The target is a DUF1572 domain-containing protein: MSNSTNFHADFIRNIRSKLEELKSDTKKAIMQMEEESICWSPNEQSNSVDVLVKHMSGNLISRWTDFLTTDGEKKDRDRDSEFESTIESREELLKVWENGCDAFFKAIDSIEEKHLLQTIYIRNKPHTVLEAIIRSITHISIHVGQVIYIAKQVTPEDKWTTLSIPKRKDKK

The starting binder is a nanobody (VHH): EVQLVESGGGLVQPGRSLTLSCAASGFTVSSYIMGWYRQAPGKQRELVAAIWNELTAYADSVKGRFTISRDNAKNSIYLQMNSLRPEDTALYYCAAIDLDLAETYWGQGTQVTVSS

This is the structural model for those sequences.
């Protein structure tokens, strides 16, 4: 039977594909930034790229480590520290990103058909595994969009390679 | 505007059947993950059945008894509920789940009561 013959297989395949795209786009955006800009933010109320990546990674590790048997908000998570700008090295930031994505990929790859509608808990509130996956993809998508926006803002136009459909070049 | 309107709930005896309907407007049901949820008094809300790309999934408690289906021409989904039990008593909601926008659209719910 092919992987597209039931709901579970089709859903997991699509989620994996979206996560691969988000992982790649975030990495490409970080690689195009000057290293000095990783900690830059547009104002004190906005998050820098290093903060956004720390938050995404911390969230993913918390949600998806031992997700069938433990709450999605782990007791050892220091969520407040995720919002402090502390990573100046591109190499270190990419390792943080990779670790977060690995936690989600491991969980996705372990999900069997019987798990998909199973109840799990996040901060003591019930979710199905299906719902929790959608919430994580959504959360990551929002923050990847923020990363890309900042990366474009701090990278000179002539050094930026678009990650999506390019803008028309015929300026009026 | 996205709207979901459930119908078909009611009071039925154990062992009988009921069909729920959900008419959608403002979007095309074939483009979304569509689902039926239920919430019984004092219990957590749970996903009962889902349909996406002609493929279906069911909670263990309803497998073999409930069938979700979709009619693209009427832009509607259905839940055929057979061999109803008192434990199926709940408020049943139609839901449309958009993976790309992270939005779930809900109907107002239709009550199903299974009682002797």
């Amino acid at each position: 039977m092919s992987n597209s013959t039931n709901f579970h297989a089709d859903f997991i395949r699509n989620i994996r594909s979206k996560l691969e795209e988000l992982k790649s786009d975030t990495k490409k955006a970080i690689m195009q930034m000057e290293e000095e800009s990783i900690c830059w933010s547009p104002n004190e109320q906005s998050n820098s790229v290093d903060v956004l990546v720390k938050h995404m990674s911390g969230n993913l590790i918390s949600r998806w480590t031992d997700f069938l048997t433990t709450d999605g908000e782990k007791k050892d998570r220091d969520r407040d520290s995720e919002f402090e700008s502390t990573i100046e090295s591109r190499e270190e930031l990419l390792k943080v990103w990779e670790n977060g994505c690995d936690a989600f990929f491991k969980a996705i790859d372990s999900i069997e058909e019987k798990h998909l509608l199973q109840t799990i808990y996040i901060r003591n509130k019930p979710h199905t595994v299906l719902e929790a996956i959608i919430r994580s993809i959504t959360h990551i998508s929002i923050h990847v969009g923020q990363v890309i926006y900042i990366a474009k803002q701090v990278t000179p136009e002539d050094k930026w390679t678009t990650l999506s459909i390019p803008k028309r070049k015929d300026k009026k | 505007e996205v709207q979901l309107v459930e119908s078909g709930g009611g009071l039925v005896q154990p062992g009988r059947s009921l069909t729920l309907s959900c008419a959608a407007s403002g979007f095309t049901v074939s483009s979304y993950i569509m689902g039926w949820y239920r919430q019984a008094p004092g219990k957590q809300r749970e996903l009962v059945a889902a349909i996406w790309n002609e493929l279906t999934a069911y909670a263990d408690s309803v497998k073999g008894r409930f069938t979700i289906s979709r009619d693209n021409a009427k832009n509607s989904i259905y839940l055929q509920m057979n061999s109803l039990r008192p434990e199926d008593t709940a408020l049943y909601y139609c839901a449309a789940i958009d993976l790309d926008l992270a939005e779930t659209y809900w109907g107002q719910g239709t009550q199903v009561t299974v009682s002797s």

The site is largely helical. Target F7 and F11 offer aromatic surfaces to the binder's CDR1 and CDR2 loops, while CDR3 reaches target K18, I134 and T138, and the framework meets target L117, P126 and E131. Numbering is sequential along each chain, not by an antibody scheme.

All structures and binding outcomes here are computed, not measured. Each mutant is built on and compared with the working design, the best binder so far.

## Mutant 1: W52M

Is W52M, in CDR2, predicted to outperform the starting design?

No, it is predicted to underperform. Binder W52 lies against target F7, F11 and N14, whereas methionine yields no reliable binding arrangement. A flexible chain probably cannot replace the broad aromatic ring.

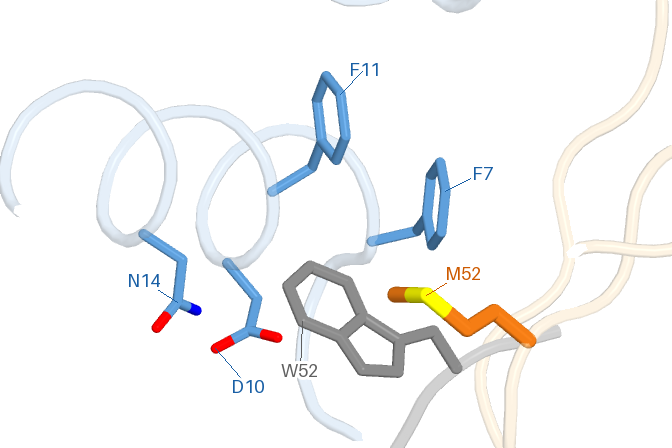
W52M, with the old side chain gray, the new one orange, and target F7, D10, F11 and N14 blue. These views use one predicted model apiece and draw its polar contacts as dashes; the text goes by what most predictions agree on, which may be fewer bonds.

## Mutant 2: W52V

Would you expect W52V to destabilise the complex?

Yes, the complex is likely destabilised. Again the binder cannot be placed with confidence. Valine is hydrophobic but presumably too small to cover the same surface, so W52 stays.

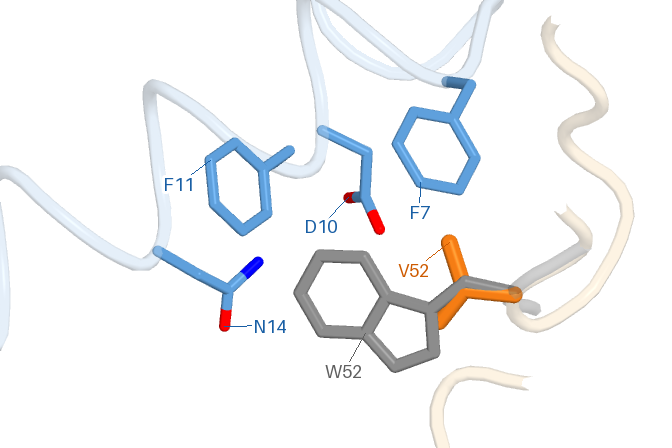
W52V, laid onto the earlier design's pose, near target F7, D10, F11 and N14.

## Mutant 3: A57I

Consider A57I in CDR2. Does it raise, lower or preserve binding?

It raises predicted binding greatly. Alanine reaches only target F7, while isoleucine also meets target L116 and L117, apparently filling a hydrophobic gap. A57I enters the working design.

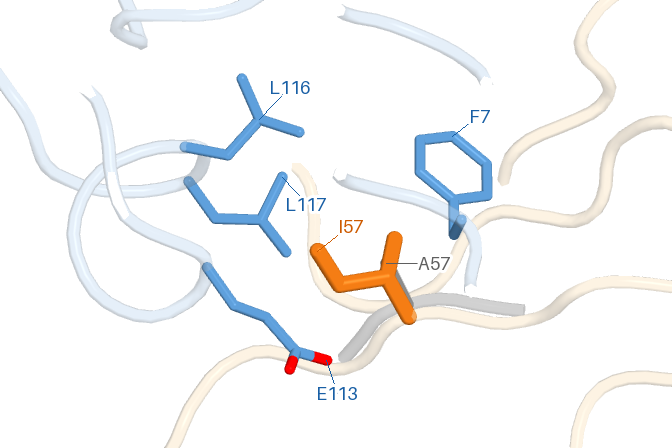
A57I beside target F7, E113, L116 and L117.

## Mutant 4: I57L

Which better describes I57L: a stronger binder than the working design, or a weaker one?

A weaker one, by prediction. Leucine keeps target F7, L116 and L117 and adds E113, so the contacts alone do not explain the decline. Isoleucine, whose branching may fit better, remains.

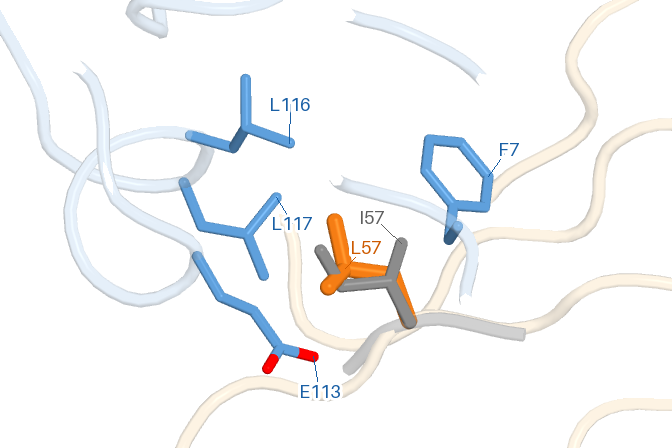
I57L beside target F7, E113, L116 and L117.

## Mutant 5: W52R and L55Y

What outcome is expected from W52R with L55Y, both in CDR2?

Binding is likely much impaired. Binder W52 and L55 together cover target T5, N6, F7, D10, F11 and N14, but the mutant has no dependable modelled position. Arginine's charge may suit the aromatic patch poorly, though the two effects cannot be separated.

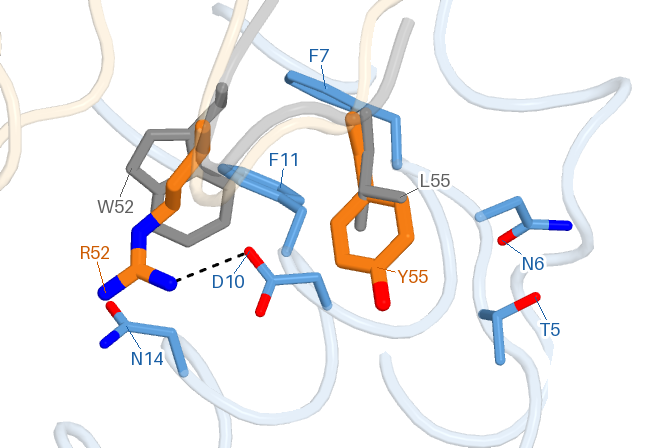
W52R and L55Y near target T5, N6, F7, D10, F11 and N14.

## Mutant 6: A102G and T104I

Does pairing A102G with T104I, in CDR3, outperform the working design?

Yes, it is predicted to. Alanine rests on target T138, while glycine only grazes that residue and I134. Binder I104 packs against target E131, where threonine had no consistent partner, and binder L99 picks up contact with target K18. Either substitution could be responsible, and both are carried forward.

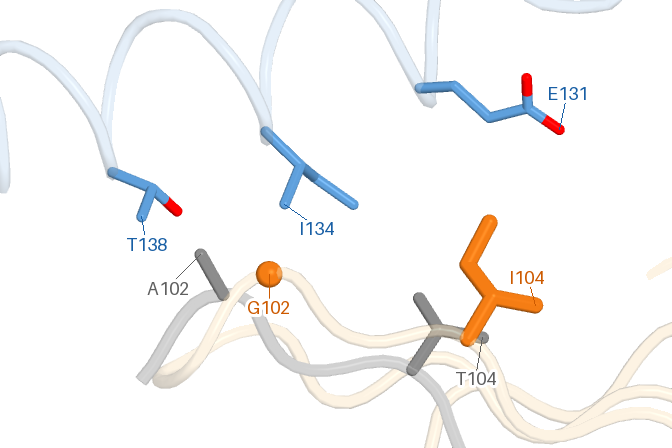
A102G and T104I near target E131, I134 and T138.

## Mutant 7: I33L

Would you expect I33L, in CDR1, to destabilise the complex?

Yes, it likely does. Leucine still touches target F7 and F11, but binder W52 loses target F11 and N14, and binder L99 loses target K18. The shape of I33 may help seat its neighbours.

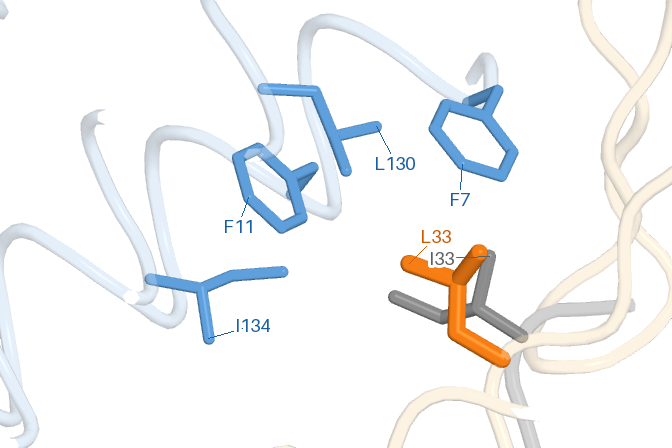
I33L among target F7, F11, L130 and I134.

## Mutant 8: I33L, L55Q and Y58L

Consider I33L with L55Q and Y58L in CDR2. Is binding raised, lowered or preserved?

Predicted binding is lowered. Binder positions 33 and 58 keep their partners, and Q55 trades packing on target D10 for a hydrogen bond to the target T5 backbone. Binder N53 loses its hydrogen bond to target D10, and binder L99 leaves target K18. I33L, unfavourable alone, plausibly contributes.

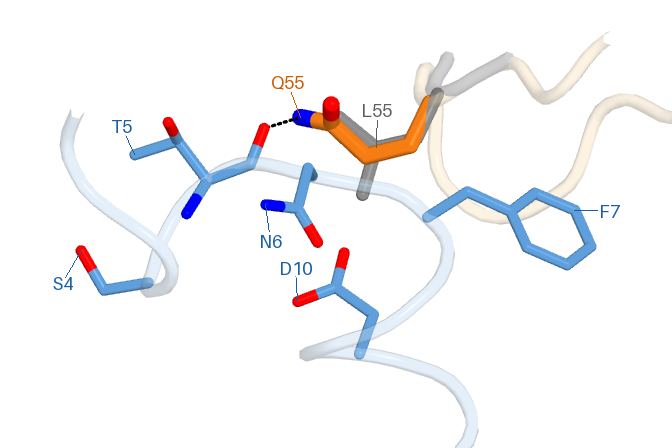
L55Q beside target S4, T5, N6, F7 and D10.

## Mutant 9: I57E and I97L

Does I57E with I97L, in CDR3, make a stronger binder or a weaker one?

A far weaker one is predicted, with no convincing docked arrangement. Binder I97 only brushes target L130 and I134, whereas I57 sits among target F7, E113, L116 and L117. A negative charge in that greasy, partly acidic spot is the likelier cause, although it is not tested alone.

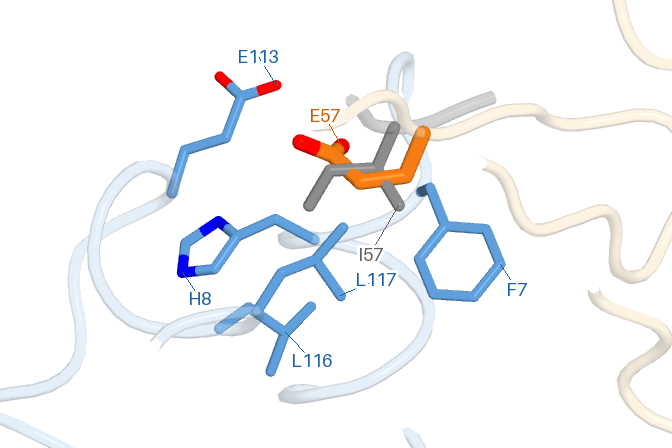
I57E near target F7, H8, E113, L116 and L117.

## Mutant 10: L55Y and I57A

How is L55Y with I57A expected to compare with the working design?

It likely binds far worse. Tyrosine loses target T5, and alanine gives up target E113, L116 and L117, although binder L47 gains target T128. Undoing A57I could account for much of the drop.

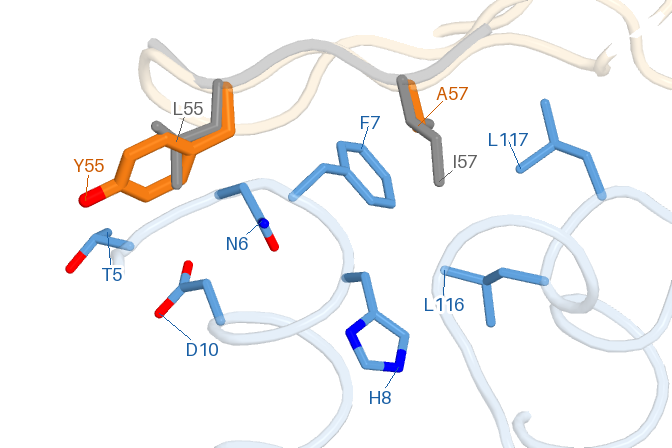
L55Y and I57A near target T5, F7, D10, L116 and L117.

## Mutant 11: G102L

Is it fair to say that G102L outperforms the working design?

No, it is predicted to fall far short. Leucine meets target I137 and T138, and new backbone hydrogen bonds form. However, binder N53, L99 and I104 lose their earlier interactions with target D10, K18 and E131, respectively. Bulk here may push CDR3 out of place.

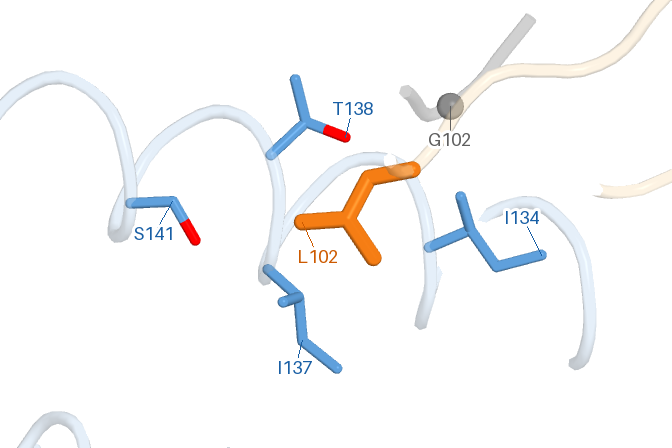
G102L beside target I134, I137, T138 and S141.

## Mutant 12: L55Q, L99I and L101T

Would you expect L55Q, with L99I and L101T in CDR3, to destabilise the complex?

No, the complex is likely stabilised. Binder I99 keeps target I134 and exchanges K18 for F11, N14 and I15, a more hydrophobic setting. The backbone of binder T101 hydrogen-bonds to target T138, which leucine only skimmed. Binder Q55 bonds to the target T5 backbone, while binder N53 loses its bond to target D10. All three substitutions are kept, with no way to credit just one.

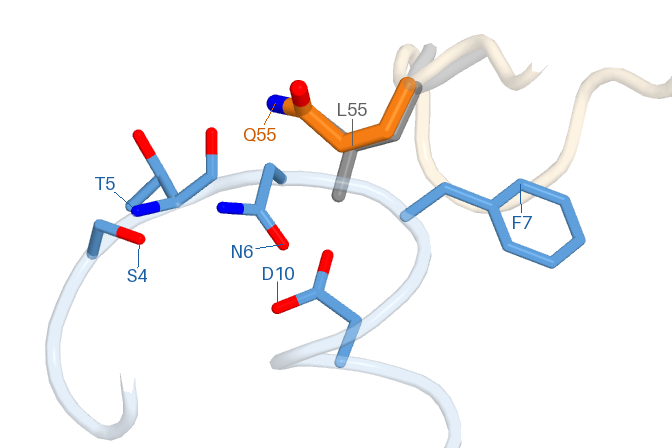
L55Q near target S4, T5, N6, F7 and D10.

## Mutant 13: I33F

Consider I33F. Does it raise, lower or preserve binding?

It sharply lowers predicted binding. Isoleucine fits against target F7 and F11, but phenylalanine leaves the binder's placement uncertain. Another ring probably overcrowds this spot.

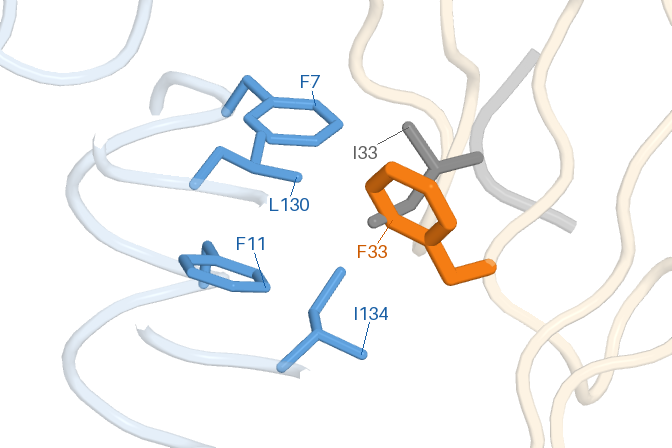
I33F among target F7, F11, L130 and I134.

## Mutant 14: N53V

Is the CDR2 mutant N53V a stronger binder or a weaker one?

It is modelled as much weaker. Asparagine now has only marginal contact with target D10, and valine has no lasting partner, so contacts do not explain so large a loss. Asparagine may support the loop's shape.

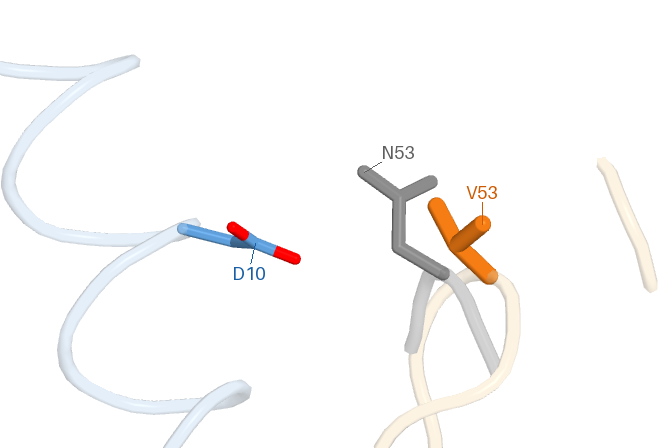
N53V beside target D10.

## Mutant 15: I33T and A50F

What is the expected outcome of I33T with A50F in CDR2?

Binding is likely severely impaired. Binder I33 and A50 both touch target F7, and replacing them yields no trustworthy complex. Added polarity at 33, crowding at 50, or both may be responsible.

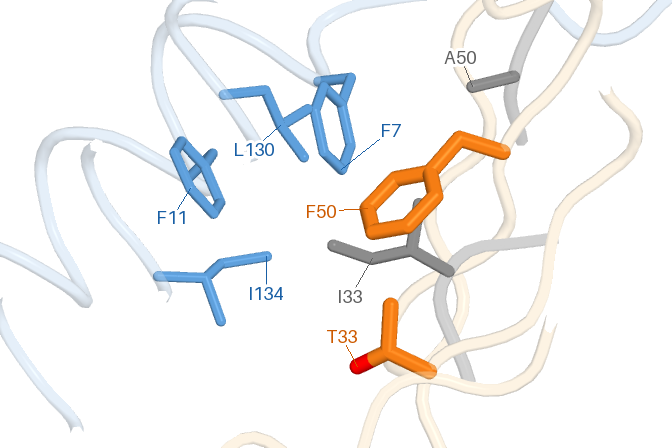
I33T and A50F near target F7, F11, L130 and I134.

## Mutant 16: I33L, W52F and I57A

Does combining I33L, W52F and I57A outperform the working design?

No, its predicted binding is far poorer. Binder L33 and F52 retain their partners, but A57 reaches only target F7. Binder D100 loses its salt bridge to target K18, and CDR3 packing shifts. Earlier mutants argue against L33 and A57, leaving the effect of W52F unclear.

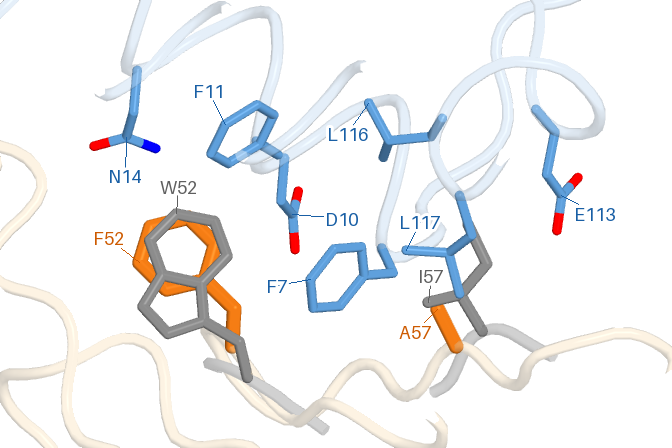
W52F and I57A near target F7, F11, N14, L116 and L117.

## Mutant 17: W52H

Would you expect W52H to destabilise the complex?

Yes, likely by a wide margin. Histidine keeps target F7 and hydrogen-bonds to D10, but loses F11 and N14. Binder I99 also loses target F11 and I15. New polar contacts apparently cannot make up for the lost packing.

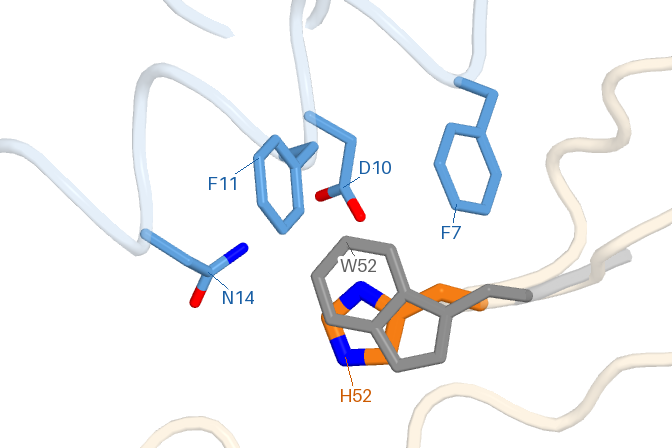
W52H beside target F7, D10, F11 and N14.

## What this target wants

The best design overall is mutant 12, which carries L55Q, A57I, L99I, L101T, A102G and T104I and is predicted to bind far better than the start.

Its sequence is: EVQLVESGGGLVQPGRSLTLSCAASGFTVSSYIMGWYRQAPGKQRELVAAIWNEQTIYADSVKGRFTISRDNAKNSIYLQMNSLRPEDTALYYCAAIDIDTGEIYWGQGTQVTVSS

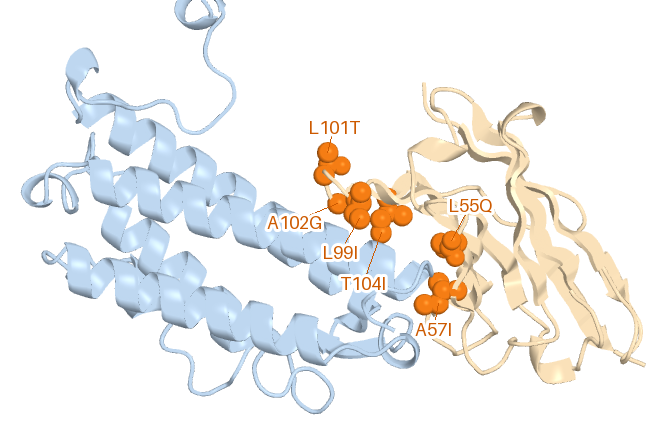
The final complex, with the target pale blue, the binder pale orange and side chains that differ from the start as orange spheres.

The predictions favour a closely fitted hydrophobic cluster around target F7 and F11. On the binder, that means tryptophan at 52, isoleucine at 33 and probably a small residue at 50. Isoleucine at 57 extends the cluster to target L116 and L117 and gives the clearest single gain. Shape matters, since even leucine fares worse at 33 and 57.

In CDR3, the favoured binder has I99 and I104 for packing, D100 opposite target K18, T101 beside target T138 and glycine at 102, while Q55 in CDR2 bonds to the target backbone. The substitutions among these are supported only in groups.

The predictions argue against shrinking binder W52 or I57, putting valine in place of N53, and adding bulk at 33 or 102. More tentatively, they also disfavour charge at 52 or 57.